Swapping residues in a minibinder against a pyocin knob domain-containing protein

The target is a pyocin knob domain-containing protein from Phocaeicola coprophilus, and the sequence shown may be one domain of it.
Target sequence: MGGLIGRVSSSNNGWVDKDLDFFHRYVITSDTDFNVITKPGMYNLYATKSTNNSPGYDYGLLVVFSSGGQILQIAADVLSQRYCLRTRRDNEVWTSWKGIALT
Starting binder, 63 residues: SEEEKERLKMILRFLQIVKRMVEQLMEEAEEEEEDEEDEEQLEFLEEVNATLGKLIKKVKEKQ

This is the structural model for those sequences.
Amino acid sequence: MGGLIGRVSSSNNGWVDKDLDFFHRYVITSDTDFNVITKPGMYNLYATKSTNNSPGYDYGLLVVFSSGGQILQIAADVLSQRYCLRTRRDNEVWTSWKGIALT
Amino acid sequence: SEEEKERLKMILRFLQIVKRMVEQLMEEAEEEEEDEEDEEQLEFLEEVNATLGKLIKKVKEKQ
């Protein structure tokens, strides 16, 4: 009974046809929870300062990597030029956001 | 298009910053390797760093 996945299986493998499809994913707004953003890709942040589990950045970018049940979120605030990241392991507990100073 | 070129430049700059952040995390993890969780995280970071290198290469090829 797995036929639905086989019929509508996503071919979002557009790297050859749309070259940087990884970077054209989603817009995250105030109604989203950062804890559920687990699909690898790059996301635009719009008005997300108070979004659930937000690093406190209002406008910027978020990039997500995932492998082997581990997830890395890296956020950039374009207004303040600050960066932070956090990780989640298989057991669904996110680390705190860790700010990184690039000097 | 000029808009596409500007977007690629912004993406490239951001990816390079992210790669530096990941490399810094890898250096910190190598200095504090004390248990199996640290080893698993370092392996994950190495995979992320390799992926970033591939993405940067693809962006440069489009410029």
């Amino acid at each position: 009974m797995g036929g639905l996945i086989g019929r509508v299986s996503s071919s979002n493998n557009g790297w050859v046809d749309k070259d940087l499809d990884f970077f054209h994913r989603y817009v995250i707004t105030s109604d989203t929870d950062f804890n559920v953003i687990t699909k690898p890709g790059m996301y635009n942040l719009y008005a997300t300062k108070s979004t659930n589990n937000s690093p406190g950045y209002d406008y910027g970018l978020l990039v997500v990597f995932s492998s082997g049940g581990q997830i890395l979120q890296i956020a950039a605030d374009v207004l303040s030029q600050r960066y932070c990241l956090r990780t989640r392991r298989d057991n669904e507990v996110w680390t705190s956001w860790k700010g990184i100073a690039l000097t | 298009s000029e808009e596409e070129k500007e977007r690629l430049k912004m993406i490239l700059r951001f990816l390079q910053i992210v790669k530096r952040m990941v490399e810094q995390l890898m250096e910190e993890a190598e200095e504090e390797e004390e248990d199996e969780e640290d080893e698993e995280q370092l392996e994950f970071l190495e995979e992320v760093n390799a992926t970033l290198g591939k993405l940067i290469k693809k962006v440069k090829e489009k410029q």
Every structure and every binding effect described here is a computer prediction, not something measured in a laboratory.

What happens if Leu8, on the binder's first helix, becomes tyrosine, p.Leu8Tyr? The calculation sees no clear change, so the starting design stays the current lead. Leu8 only grazes the target's Leu20, and Tyr8 finds no lasting partner at all. Elsewhere, the binder's Glu37 comes near the target's Glu92, which has the same charge. Since Leu8 contributes so little contact, there is probably little to lose by replacing it.

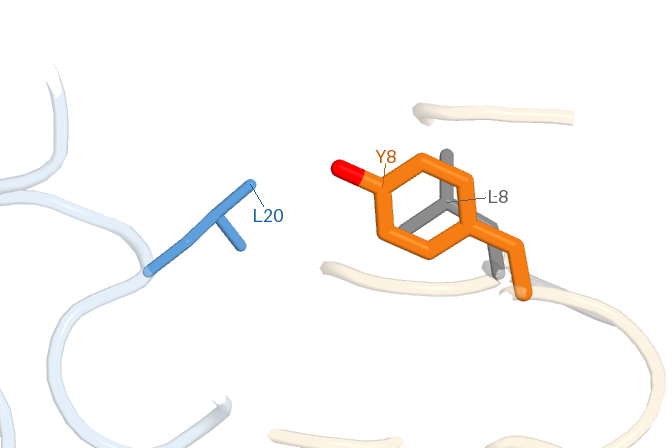
The p.Leu8Tyr swap, with the old side chain in gray, the new one in orange and the target's Leu20 in blue. Only one of the repeated predictions is pictured each time, with dashes for its possible hydrogen bonds; only those that persist from model to model count as bonds in the text.

What if a side chain on the first helix is removed while one on the second is lengthened, p.Ile17Gly/p.Val59Leu? The pair is predicted to diminish binding, and the lead is unchanged. In the lead, Ile17 packs against the target's Tyr83 and Leu102; Gly17 merely grazes Leu102. On the second helix, residue 59 trades the target's Leu20 for its Phe23, while the binder's Leu15 loses its own contact with Phe23. Glycine has no side chain to fill the space isoleucine occupied, which may account for part of the loss, though the two swaps are not separated.

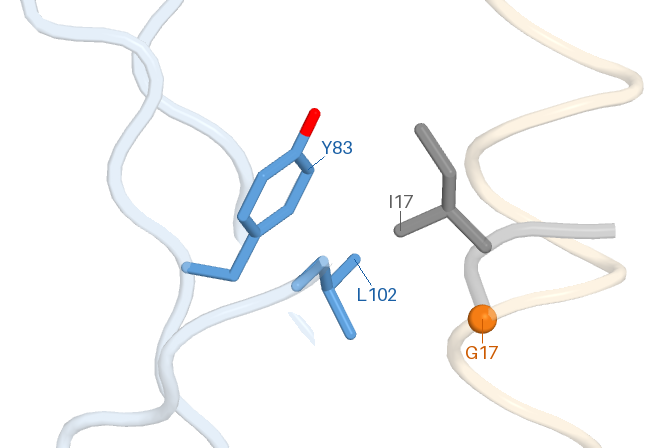
The p.Ile17Gly swap beside the target's Tyr83 and Leu102.

Does the charge on Arg20, in the first helix, matter? Try p.Arg20Met. The complex is predicted to be neither clearly stabilized nor destabilized, and the lead stands. Arg20 has just a light touch on the target's Leu102, and Met20 has no steady contact. The binder's Leu55 also loses its packing on the target's Phe23, and Glu37 again sits near the like-charged Glu92. The near-neutral result suggests that the arginine's charge is not doing much here.

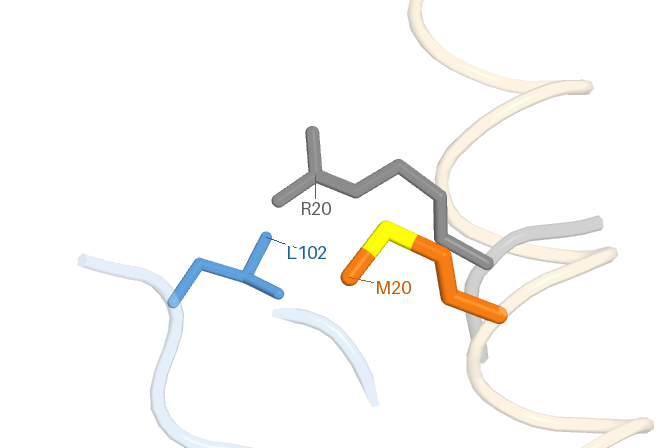
The p.Arg20Met swap beside the target's Leu102.

Can a larger aromatic ring replace Phe14 in the middle of the first helix, with a shorter polar side chain at position 20, p.Phe14Trp/p.Arg20Asn? This combination is disfavored by the calculation, so the lead is kept. Phe14 packs on the target's Met42, Leu61, Val63 and Ala76. The variant has no reliably predicted placement, so its new contacts cannot be read. Tryptophan is bulkier than phenylalanine and may not fit the same space, but the trial does not test it apart from Asn20.

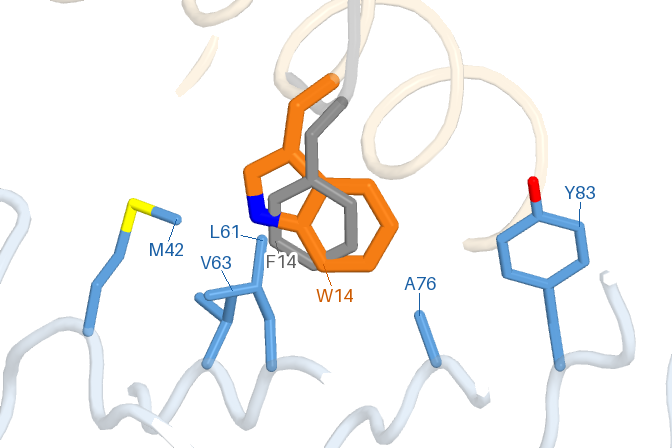
The p.Phe14Trp swap with the target's Met42, Leu61, Val63, Ala76 and Tyr83.

What does reversing a charge do near the start of the second helix, p.Glu40Arg? Predicted binding is about level with before, and the lead does not move. Glu40 lightly touches the target's Gln70, whereas Arg40 forms a salt bridge with the target's Asp90. Opposite charges attract, yet this one new pair seems to add little overall, and the contacts do not show what offsets it.

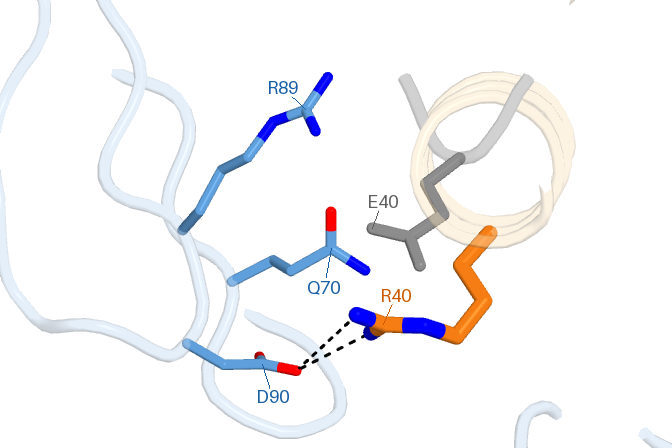
The p.Glu40Arg swap with the target's Gln70, Arg89 and Asp90.

How does the second helix respond to a slightly longer side chain at one position and a charged one at another, p.Val48Leu/p.Leu55Arg? The pair is predicted to destabilize the complex by a large margin, leaving the lead in place. Val48 packs on the target's Phe65 and Leu72, and Leu55 on its Phe22 and Phe23. The variant's pose is too uncertain to show what replaces them. Putting a positive charge where leucine met two phenylalanines is a plausible cause, but Leu48 came along too.

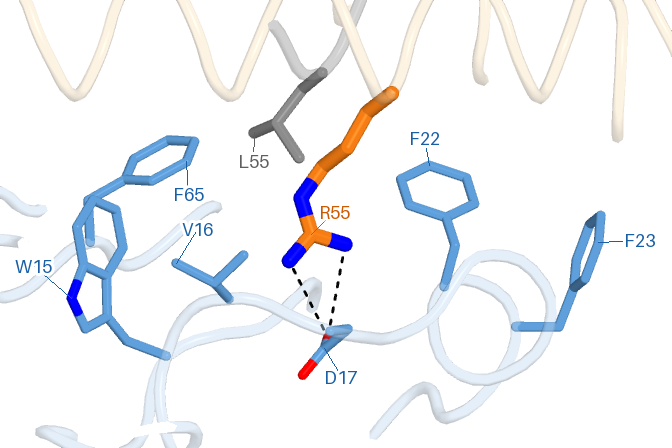
The p.Leu55Arg swap with the target's Trp15, Val16, Asp17, Phe22, Phe23 and Phe65.

What about four swaps across both helices, p.Arg7Glu/p.Gln24Lys/p.Glu47Asp/p.Leu52Lys? Together they are strongly disfavored by the calculation, and the lead holds. Before the change, Arg7 has no steady partner, Gln24 brushes the target's Ile100, Ala101 and Leu102, Glu47 hydrogen-bonds to its Ser67, and Leu52 packs on its Phe65. No dependable pose emerges for the variant. Lys52 would bring charge to a greasy contact, which may hurt, but the group cannot be untangled.

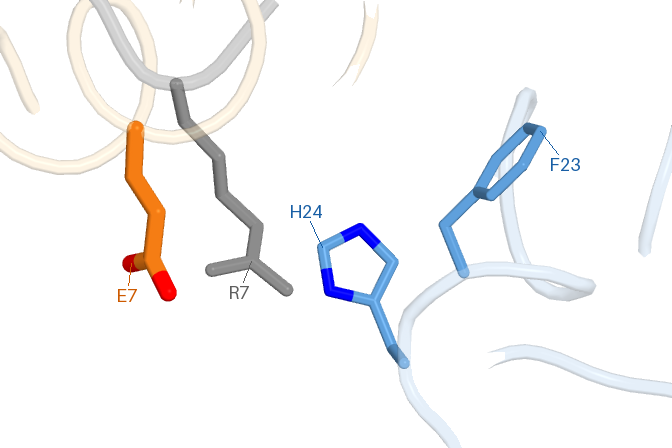
The p.Arg7Glu swap, with the variant laid onto the earlier design's pose, beside the target's Phe23 and His24.

Can several interface side chains be exchanged for ones of similar size, p.Leu15Ile/p.Met21Leu/p.Gln24Glu/p.Leu55Met? This set is predicted to diminish binding, so none of it is carried forward. Leu15 packs on the target's Phe23, but Ile15 has no steady contact. Met21 reaches the target's Ile74, Tyr83, Leu85, Ile100 and Leu102; Leu21 keeps only Leu85 and Ile100. Glu24 brushes Ile100 alone, and Met55 keeps Phe23 but not Phe22. Leucine is less extended than methionine, which may explain the thinner contact at position 21, one of four changes made at once.

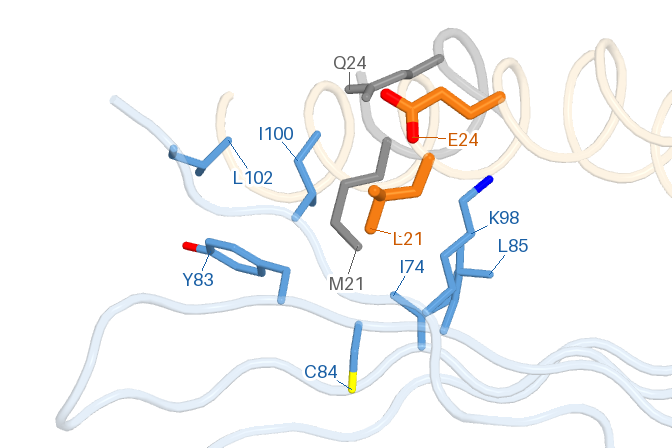
The p.Met21Leu and p.Gln24Glu swaps with the target's Ile74, Tyr83, Cys84, Leu85, Lys98, Ile100 and Leu102.

What if position 24 on the first helix becomes greasy, and one basic residue on the second replaces another, p.Gln24Ile/p.Lys54Arg? The calculation favors this pair, which becomes the current lead. Gln24 only skims the target's Ile100, Ala101 and Leu102, while Ile24 packs properly on Ile100. Lys54 has no steady partner, and Arg54 gains a light touch on the target's Trp15. A nonpolar side chain suits the nonpolar Ile100, a likely source of the gain, although Arg54 may share in it.

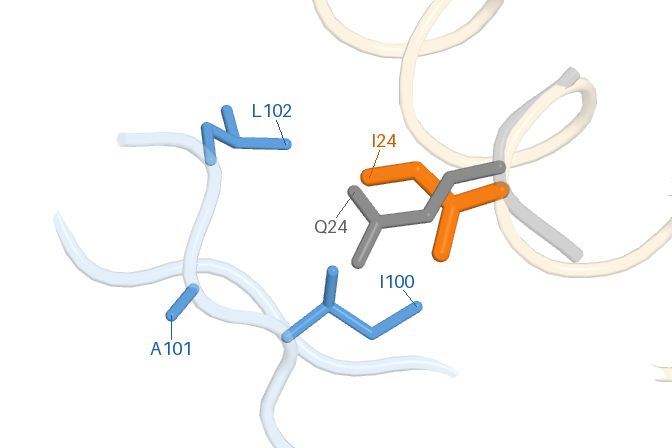
The p.Gln24Ile swap beside the target's Ile100, Ala101 and Leu102.

With Ile24 and Arg54 now in place, is there room for a large ring at position 52 on the second helix, p.Leu52Trp? This single swap is predicted to diminish binding severely, and the lead remains. Leu52 packs on the target's Phe65. The variant yields no pose that can be trusted, so the fate of that contact is unknown. Tryptophan is much larger than leucine, and crowding is a reasonable guess.

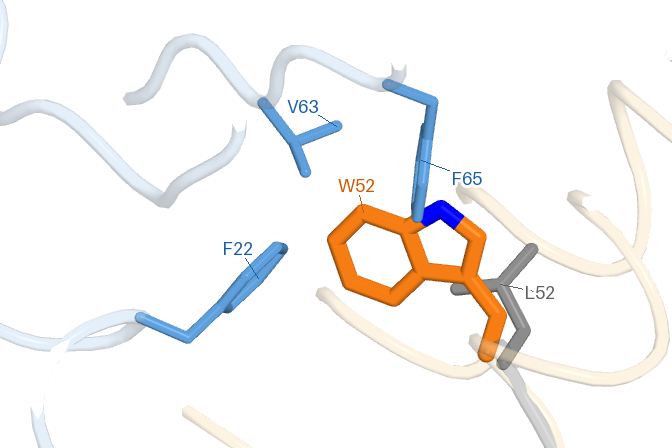
The p.Leu52Trp swap, with the variant laid onto the earlier design's pose, beside the target's Phe22, Val63 and Phe65.

Would the same large ring suit position 25, near the end of the first helix, p.Leu25Trp? It is predicted to destabilize the complex, and the lead is retained. Both Leu25 and Trp25 pack on the target's Leu85. The binder's Val48 gains the target's Leu72, but its Gln41 loses a hydrogen bond to the target's Arg89. That lost bond may contribute; the contacts at position 25 itself do not explain the drop.

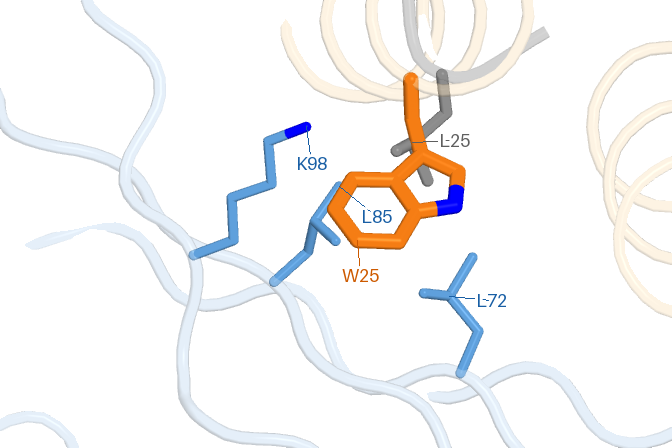
The p.Leu25Trp swap with the target's Leu72, Leu85 and Lys98.

Now consider two neighbors along the first helix, p.Ile11Met/p.Leu15Lys. Does their face of the helix tolerate the change? The pair is disfavored by the calculation, and the lead stays put. Met11 still packs on the target's Phe23, as Ile11 does, but Lys15 loses the contact Leu15 makes there. The whole pose shifts: Arg7, Met10 and Arg13 pick up Phe23, Leu61 and Tyr83 respectively, while Phe14 loses Met42 and Val18 loses Val63 and Ile74. A charged lysine is a poor match for an aromatic ring's greasy surroundings, which may be what unsettles the fit.

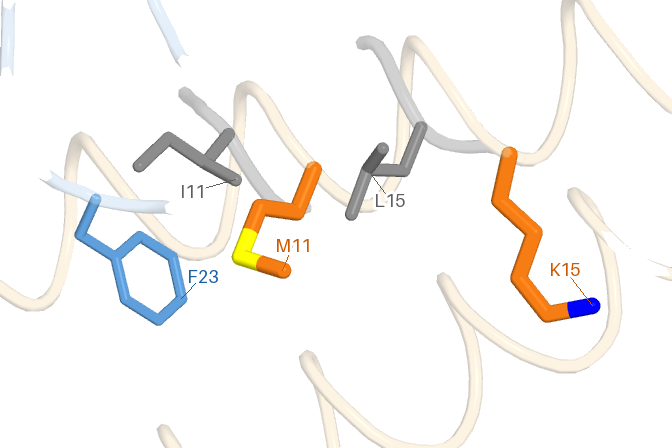
The p.Ile11Met and p.Leu15Lys swaps beside the target's Phe23, with the old binder laid onto the new pose.

What follows from making four positions charged or polar, p.Met21Lys/p.Glu40Arg/p.Gln41Glu/p.Phe44Ser? The set is predicted to weaken binding greatly, so the lead is untouched. In the lead, Met21 packs on six target residues: Ile74, Tyr83, Cys84, Leu85, Ile100 and Leu102. The backbone of Glu40 hydrogen-bonds to Gln70, Gln41 bonds to and packs on Arg89, and Phe44 covers Phe65, Ser66, Ser67, Gln70, Ile71 and Leu72. The variant's pose is not reliable. Losing two large nonpolar side chains probably matters, but no single swap can be blamed.

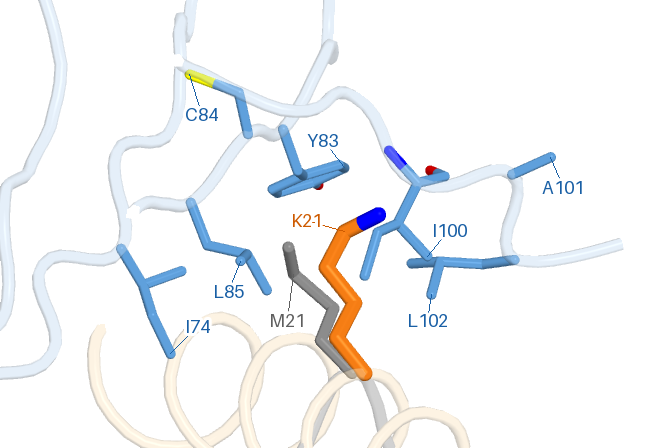
The p.Met21Lys swap, with the variant laid onto the earlier design's pose, beside the target's Ile74, Tyr83, Cys84, Leu85, Ile100, Ala101 and Leu102.

Can position 25 carry a positive charge if an acidic residue on the second helix is shortened, p.Leu25Arg/p.Glu37Asp? The calculation finds no clear difference, and the lead is kept. Arg25 still packs on the target's Leu85 but lies near its like-charged Lys98. Glu37 has a salt bridge with the target's Arg89; Asp37 just brushes it. Val48 gains Leu72, while Ile17 loses Leu102, Asp38 its salt bridge with Arg89, and Glu40 its backbone bond to Gln70. Why these losses cost so little is not evident from the contacts.

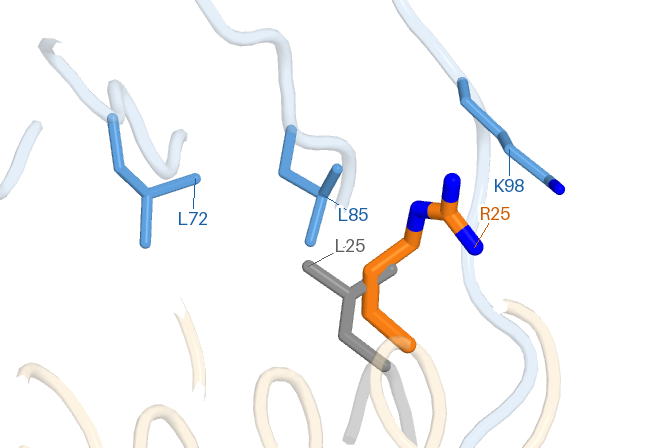
The p.Leu25Arg swap with the target's Leu72, Leu85 and Lys98.

What if two phenylalanines and two basic residues all change, p.Phe14Trp/p.Phe44Leu/p.Arg54Phe/p.Lys62Glu? This combination is predicted to destabilize the complex heavily, and the lead survives. Phe14 and Phe44 start with broad contacts, the first on Met42, Leu61, Val63 and Ala76, the second on the stretch from Phe65 to Leu72. Arg54 and Lys62 merely graze Trp15 and Leu20. Once more the variant has no trustworthy placement. Altered size at the two phenylalanines may be to blame, but the swaps were not tried singly.

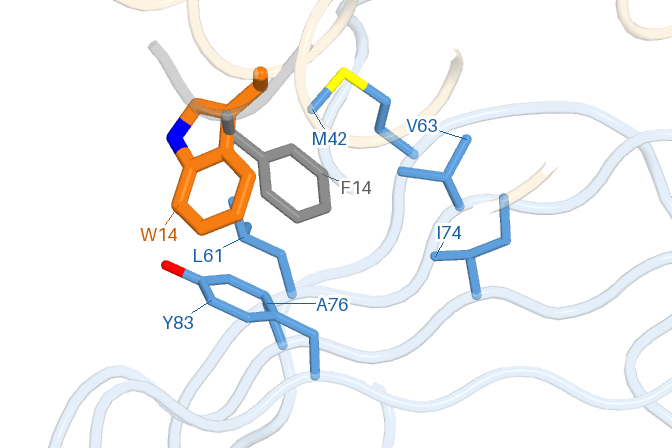
The p.Phe14Trp swap with the target's Met42, Leu61, Val63, Ile74, Ala76 and Tyr83.

How do four swaps on the second helix fare when they remove charge and add a ring, p.Glu37Asn/p.Glu40Ser/p.Leu52Ile/p.Lys58Phe? They are predicted to boost binding, and all four join the lead. Lys58 packs on the target's Asp19 and forms a salt bridge with it; Phe58 gives up the salt bridge, keeps packing on Asp19 and adds Phe23. Ile52 still packs on Phe65. Asn37 replaces a salt bridge to Arg89 with a backbone hydrogen bond, and Ser40 hydrogen-bonds to Gln70. Val18 gains Phe65 as Phe44 loses it. The new aromatic contact with Phe23 may help, but credit belongs to the group.

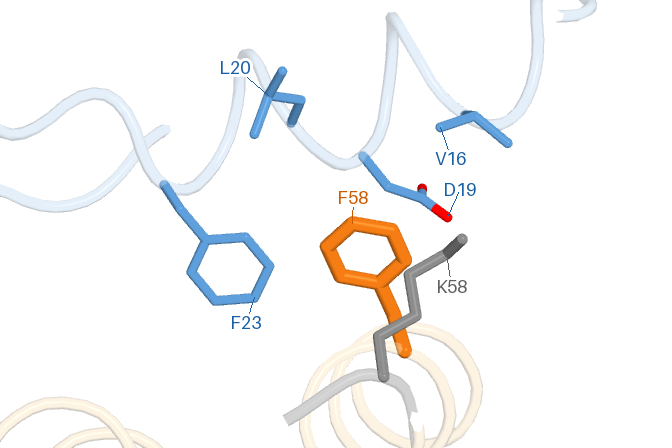
The p.Lys58Phe swap with the target's Val16, Asp19, Leu20 and Phe23.

Returning to position 25 in this updated lead, what does a smaller ring than tryptophan do, p.Leu25Phe? This lone swap is predicted to stabilize the complex, and Phe25 enters the current lead. Leu25 packs only on the target's Leu85, whereas Phe25 packs on Leu85, Thr87 and Lys98. Ile24 also gains Leu102, though Met21 loses Leu85 and Asn37 its backbone bond to Arg89. Phenylalanine offers more surface than leucine with less bulk than tryptophan, which may be why it suits this spot.

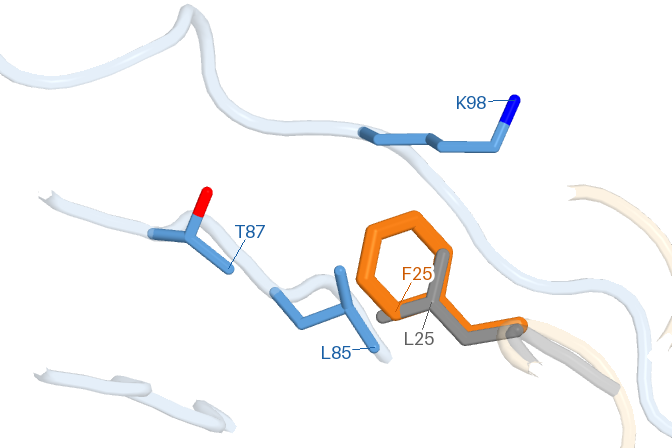
The p.Leu25Phe swap with the target's Leu85, Thr87 and Lys98.

Finally, what if the first helix receives a polar ring and a proline, p.Phe14His/p.Met21Pro? The pair is predicted to diminish binding, and the lead keeps its place. His14 holds on to Met42 and Leu61 but not Val63 or Ala76. Pro21 keeps Tyr83 and Ile100 and gains Leu102, but loses Ile74 and Cys84. Val22 picks up Ile74, while Leu15 loses Phe23 and Phe58 loses Asp19. Proline tends to disrupt a helix, a likely contributor, though His14 may also play a part.

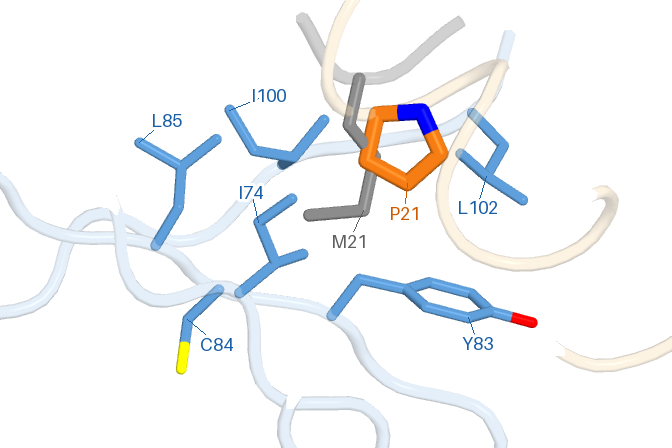
The p.Met21Pro swap with the target's Ile74, Tyr83, Cys84, Leu85, Ile100 and Leu102.

The overall best is therefore the design that gained Phe25, with Ile24, Asn37, Ser40, Ile52, Arg54 and Phe58 from earlier trials. It is predicted to bind far better than the starting design.
Final binder: SEEEKERLKMILRFLQIVKRMVEIFMEEAEEEEEDENDESQLEFLEEVNATIGRLIKFVKEKQ

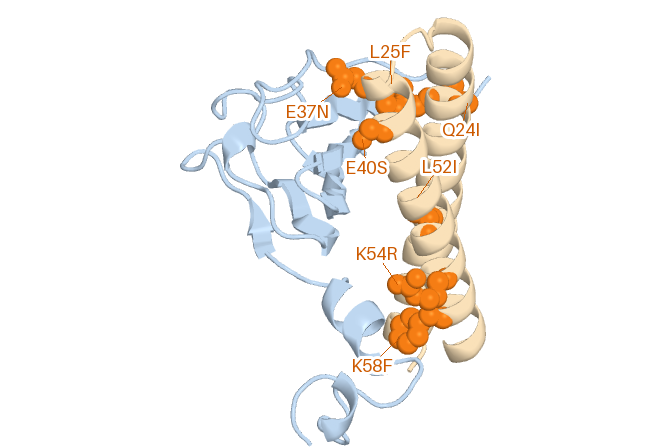
The whole final complex, with the target in pale blue, the binder in pale orange and the side chains that differ from the start as orange spheres.

What does this target want from a binder? The predictions favor a mostly nonpolar face on two helices. On the first, Phe14 and Met21 sit on the target's greasy strands, and every set of swaps that altered either one lost ground, though always in company. Leu15 near Phe23 shows the same pattern. Position 24 appears to prefer isoleucine, facing Ile100 and Leu102. Position 25 gives the clearest lesson, because two swaps were tried alone: phenylalanine helps and tryptophan hurts.

On the second helix, position 52 calls for a mid-sized nonpolar side chain against Phe65. Leucine and isoleucine both serve, while tryptophan alone is very costly. Phe44, spread over Ser66 to Leu72, and Leu55, against Phe22 and Phe23, are best left alone, with the caveat that their replacements came in groups. Phe58 looks useful beside Trp15, Asp19 and Phe23. Polar groups have their place at the rim, where Asp38 and Gln41 meet Arg89, Ser40 meets Gln70, Glu47 meets Ser67, and Glu28 on the first helix pairs with Lys98.

What to avoid, then, is charge or excess bulk in the greasy center, and proline within the first helix. Positions 8 and 20 seem to matter little, since a single swap at each changed almost nothing.